Scientist: A tryptophan sits among phenylalanines on the helical face of this target, a PH domain-containing protein from Archangium.

The target sequence is: MKPPKGFRLEEDGQRATLTWRWYSTDTVALMIVSVFWTVFLLEKHSRLSLLELFFFSSVAGAFVYATLMGLLNSTRVEVGNGELRIQHGPLPFWRMTRSLTMSGGSLTRLYGEEFRNAKGGLSYTLLALDTRGRQVKLVSRLENKEQVLYLERFLEHRLGIEDRPVKGEVAQRDQVA

The starting minibinder, with 63 residues and two helices, is: HHDERRRARRAALRAFFSLAFVLFVDVLERDGVDLSPEAVEFFGDVFEYLYKFFVDLPDDFDY

Colleague: Nothing here is measured in a lab; the structures and the effect of each mutation are computed. Each variant is compared with the template, the best binder so far.

Scientist: What does Leu23Val/Asp60Phe do? Leu23 rests against target Phe55 and Phe56, and Asp60 against target Met96.

Colleague: By the model, this variant is less likely to bind. It has no reliable placement on the target, and neither mutation can be blamed separately.

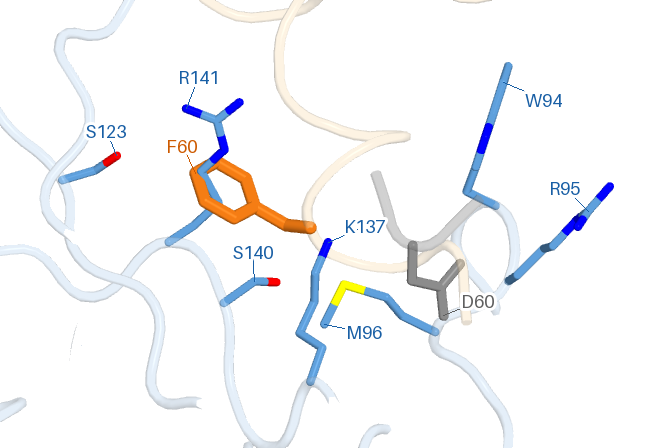
Asp60Phe is overlaid on the template's pose near target Arg95, Met96 and Arg141, with the old side chain gray, the new one orange and target residues blue. The close-ups each come from a single predicted structure, whose polar contacts are dashed; a bond that most other predictions lack is treated as absent in the text.

Scientist: And Phe47Tyr, where the second helix meets target Trp37?

Colleague: The predicted chance of binding falls, and the pose becomes uncertain. The added hydroxyl may be poorly accommodated at this oily contact.

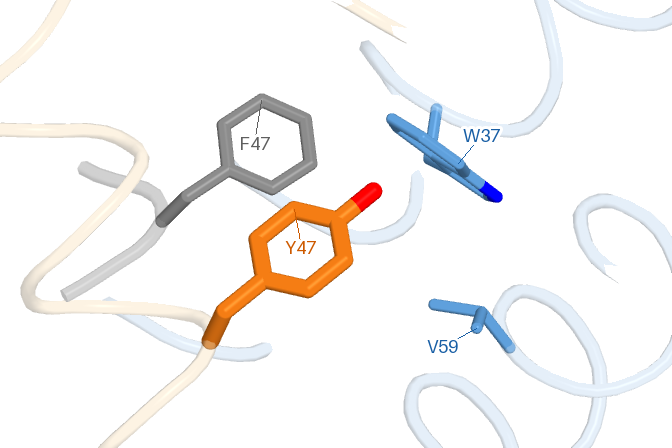
Phe47Tyr is shown with target Trp37 and Val59.

Scientist: Arg30, in the first helix, forms a salt bridge with target Glu52. What about Arg30His?

Colleague: Binding is less likely, by the model, with no dependable pose. Histidine is shorter and mostly neutral, so it probably cannot sustain that bridge.

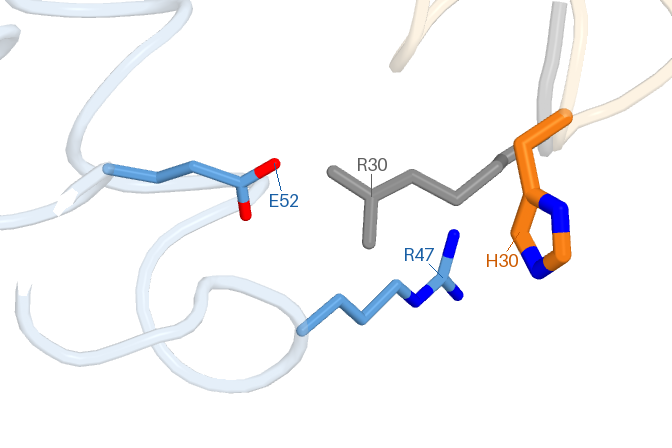
Arg30His is overlaid on the template's pose beside target Arg47 and Glu52.

Scientist: Phe24Tyr changes a ring nestled against target Phe36, Trp37 and Phe40.

Colleague: The model makes that one less likely to bind and cannot place it convincingly. Burying a hydroxyl among those rings would presumably cost it water without supplying a good partner.

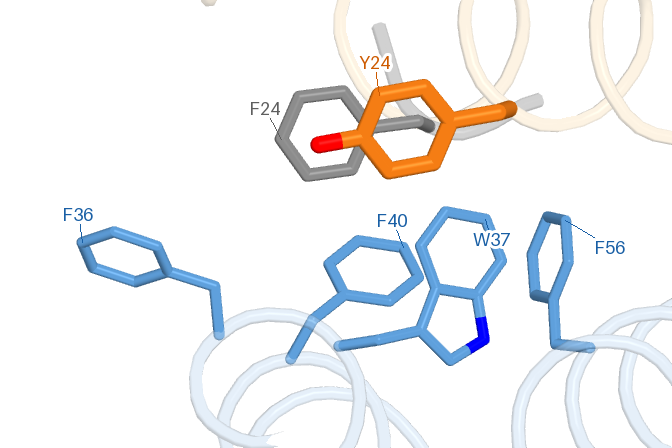
Phe24Tyr is shown among target Phe36, Trp37, Phe40 and Phe56.

Scientist: How about Phe16Tyr? That first-helix ring lies against target Phe55, Ser58 and Val59.

Colleague: It is far more likely to bind, by the model, and becomes the template. Tyr16 still touches Phe55 and Val59, and hydrogen-bonds to the Ser58 side chain and the backbone of Ser58 and Val59. Having polar partners within reach probably makes the hydroxyl worthwhile. Elsewhere, binder Asp60 gains a hydrogen bond to target Ser140.

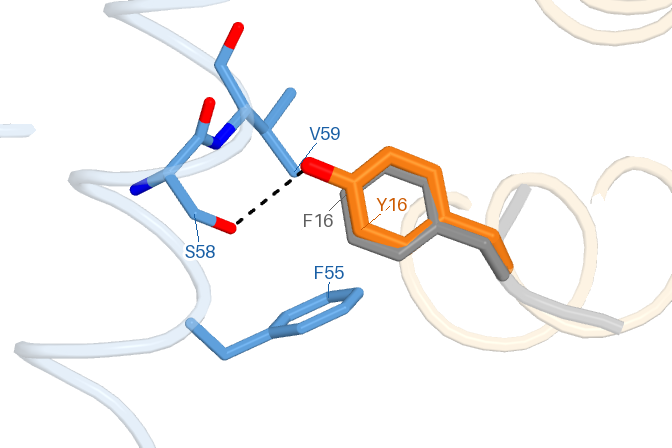
Phe16Tyr is shown with target Phe55, Ser58 and Val59.

Scientist: What happens with Phe53Leu, where the second helix touches target Asp26 and Leu30?

Colleague: Binding becomes much less likely in the prediction, and no trustworthy pose emerges. Leucine is hydrophobic too, but may not fill the space of a broad, flat ring.

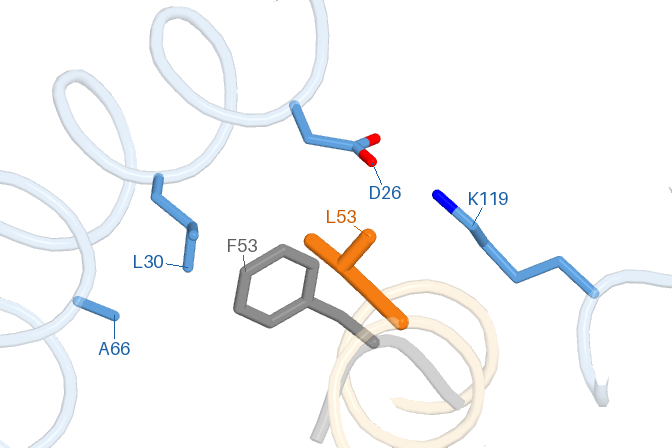
Phe53Leu is overlaid on the template's pose near target Asp26, Leu30, Ala66 and Lys119.

Scientist: And Phe61Ile, at the end of that helix, against Arg95 in a target loop?

Colleague: It is about as likely to bind, by the model, so the template keeps phenylalanine. Ile61 touches target Arg95 and Met96, suggesting that a ring is optional here.

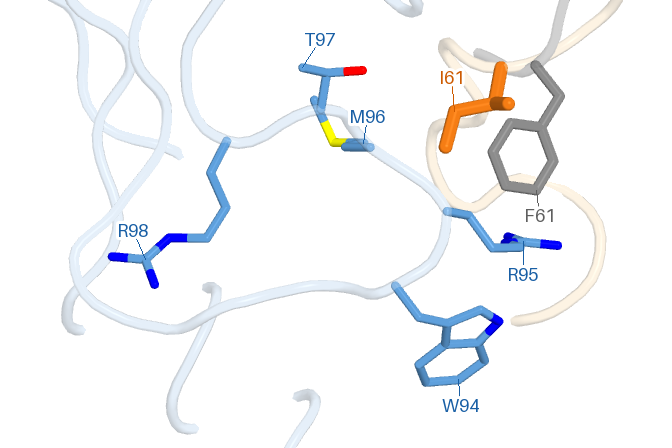
Phe61Ile is shown beside the target stretch from Trp94 to Arg98.

Scientist: Phe43Tyr alters a second-helix residue that only grazes target Phe36.

Colleague: The model finds binding less likely. Tyr43 makes no lasting target contact, binder Leu28 leaves target Phe40, and the bond from binder Asp60 to target Ser140 disappears. The hydroxyl may disturb how the helices sit.

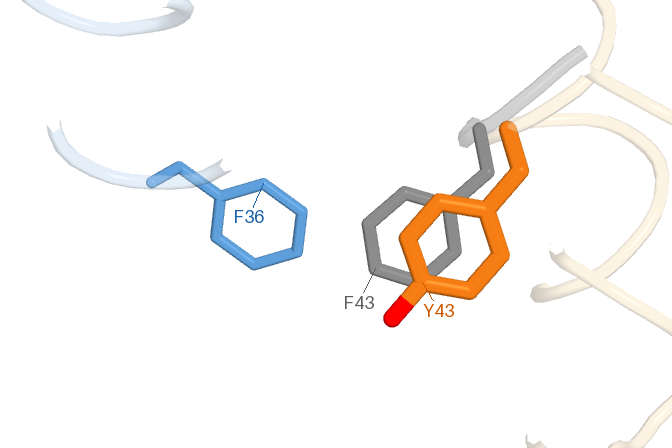
Phe43Tyr is shown with target Phe36.

Scientist: What about His1Ser/Asp60Ala? His1 has no stable target contact, while Asp60 touches target Met96 and hydrogen-bonds to Ser140.

Colleague: This variant is more likely to bind, by the model, and both mutations enter the template. Ser1 stays clear of the target. Ala60 touches target Arg141, and its backbone hydrogen-bonds to Lys137 and Ser140. Binder Phe61 gains target Phe93 and Met96, though binder Asp56 loses a backbone bond to Arg141. A small side chain may let the backbone approach, but neither mutation is isolated.

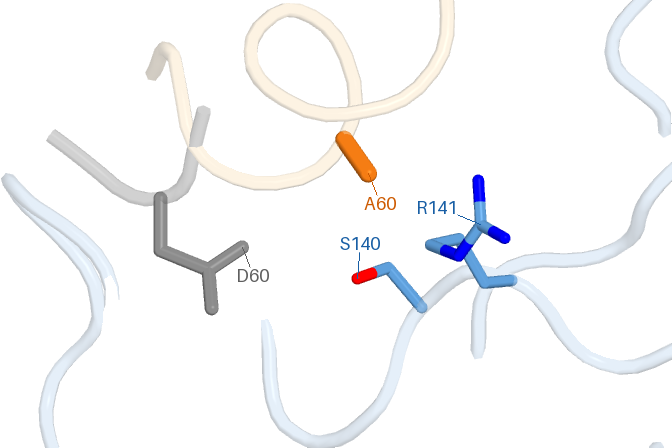
Asp60Ala is shown near target Ser140 and Arg141, with the old binder overlaid on the new pose.

Scientist: Lys52, in the second helix, lies along target loop residues Ala118 and Lys119. How does Lys52Leu fare?

Colleague: Its predicted chance of binding drops sharply. Leu52 keeps both contacts, so they don't explain the drop. Elsewhere, binder Arg30 loses a hydrogen bond to the backbone of target Arg47, and binder Ala60 loses its bond to target Lys137.

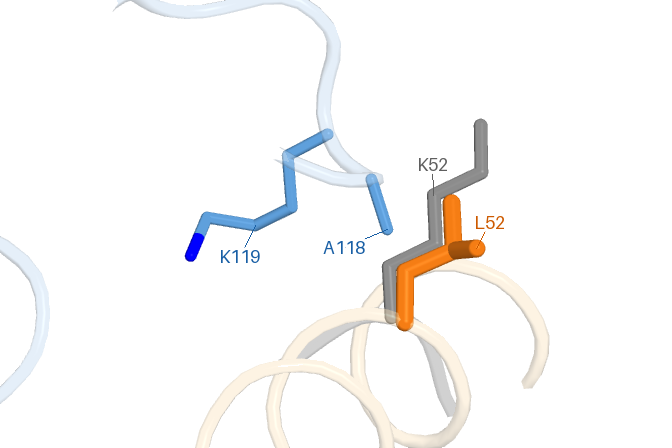
Lys52Leu is shown with target Ala118 and Lys119.

Scientist: What of Arg30His on this template, where arginine reaches both target Glu52 and the Arg47 backbone?

Colleague: By the model, it is much less likely to bind. His30 holds no target residue consistently, and the binder shifts, with its Phe17 leaving target Phe63 and its Val27 leaving target Lys44. Arginine's reach and charge seem to anchor this edge.

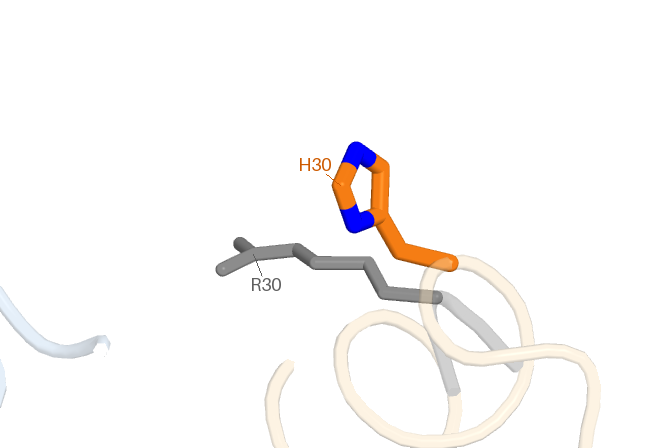
Arg30His is shown with the old binder overlaid on the new pose and no target residue near enough to draw.

Scientist: And Leu19Val, on the first helix against target Phe55?

Colleague: Predicted binding becomes less likely. Val19 still touches Phe55, but binder Arg30 loses its bond to the target backbone. Valine is shorter and less suited to helices, which may loosen the fit.

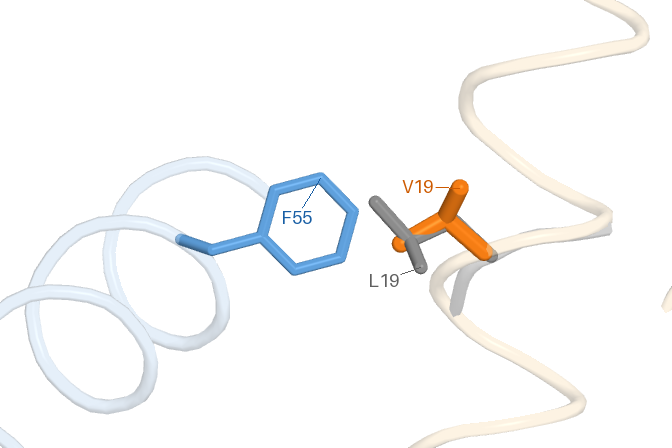
Leu19Val is shown with target Phe55.

Scientist: Leu23Tyr puts a ring where leucine meets target Phe55 and Phe56.

Colleague: The model considers it far less likely to bind. Tyr23 touches the same residues, so the contacts offer no explanation; its bulk or hydroxyl may fit poorly.

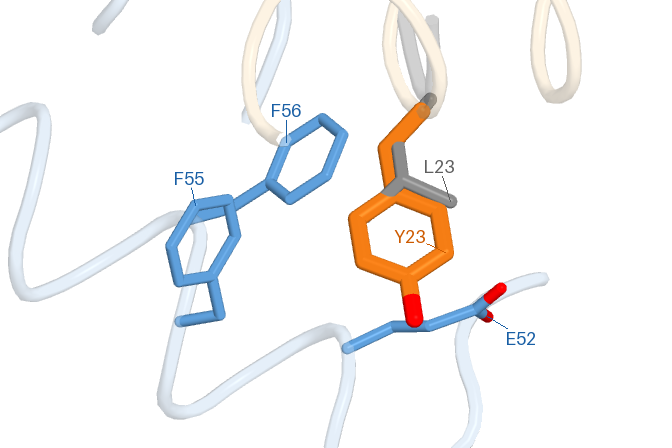
Leu23Tyr is shown with target Glu52, Phe55 and Phe56.

Scientist: What does Ala60Glu do? The alanine touches target Arg141, with backbone bonds to Lys137 and Ser140.

Colleague: It leaves the binder less likely to bind, by the model. Glu60 rests against target Arg95 instead, and those backbone bonds vanish. Despite the positive charges nearby, small size appears to matter more than an acidic group.

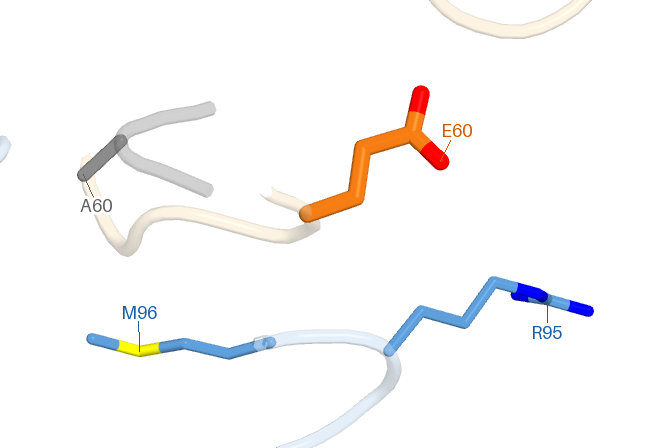
Ala60Glu is shown near target Arg95 and Met96, with the old binder overlaid on the new pose.

Scientist: And Lys52Leu/Phe53Tyr? The lysine touches target Ala118 and Lys119, the phenylalanine target Asp26 and Leu30.

Colleague: The predicted likelihood of binding is far lower. Tyr53 retains both contacts, Leu52 keeps only Ala118, and binder Asp56 loses its hydrogen bond to that alanine's backbone. Lys52Leu alone already causes a large drop, so the tyrosine's effect is unclear.

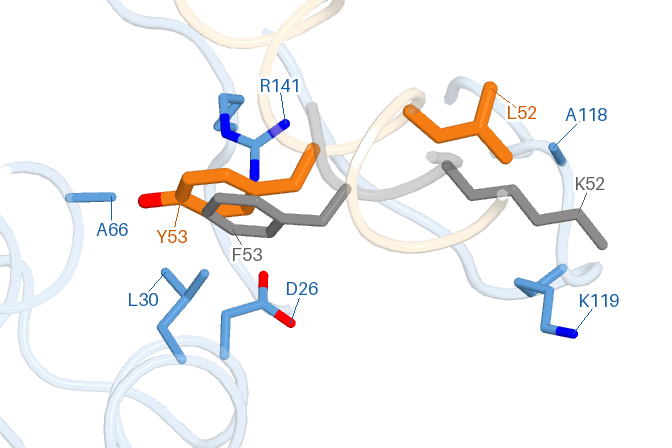
Lys52Leu/Phe53Tyr is shown with target Asp26, Leu30, Ala66, Ala118, Lys119 and Arg141.

Scientist: How about Pro58Phe, late in the second helix, where proline touches target Phe93?

Colleague: This one is more likely to bind, by the model, and becomes the template. Phe58 reaches both Phe93 and Trp94 of the target, and binder Tyr63 gains a hydrogen bond to the backbone of target Thr97. The ring probably covers this aromatic loop better, and removing proline may also relax the helix.

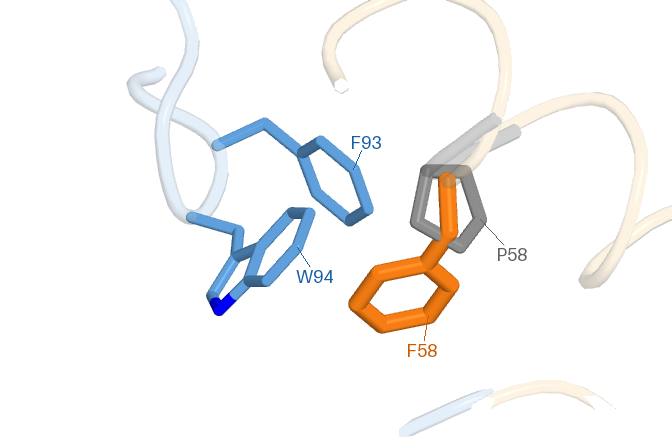
Pro58Phe is shown with target Phe93 and Trp94.

Scientist: Which design is best overall?

Colleague: The one carrying His1Ser/Phe16Tyr/Pro58Phe/Asp60Ala. By the model, it is far more likely to bind than the start, with a confidently predicted interface.

Its sequence is: SHDERRRARRAALRAYFSLAFVLFVDVLERDGVDLSPEAVEFFGDVFEYLYKFFVDLFDAFDY

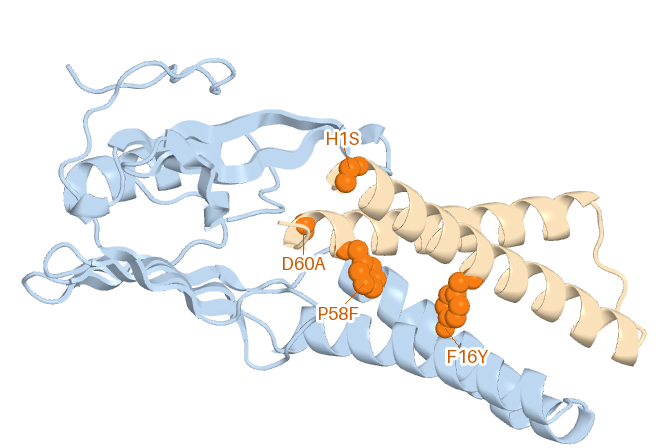
The final complex shows the target in pale blue, the binder in pale orange and the side chains differing from the start as orange spheres.

Scientist: So what does this target want from a binder?

Colleague: The predictions favor a hydrophobic face over the target's helices, with binder leucines at 19 and 23 and phenylalanines at 24, 47 and 53. They favor tyrosine at 16, where target Ser58 offers hydrogen bonds, and an aromatic ring at 58 against target Phe93 and Trp94. At the edges, they prefer arginine at 30 for target Glu52, lysine at 52 and probably a small residue at 60, while 61 tolerates isoleucine. They disfavor tyrosine at 23, 24, 43 or 47, smaller side chains at 19 or 53, histidine at 30, leucine at 52 and glutamate at 60.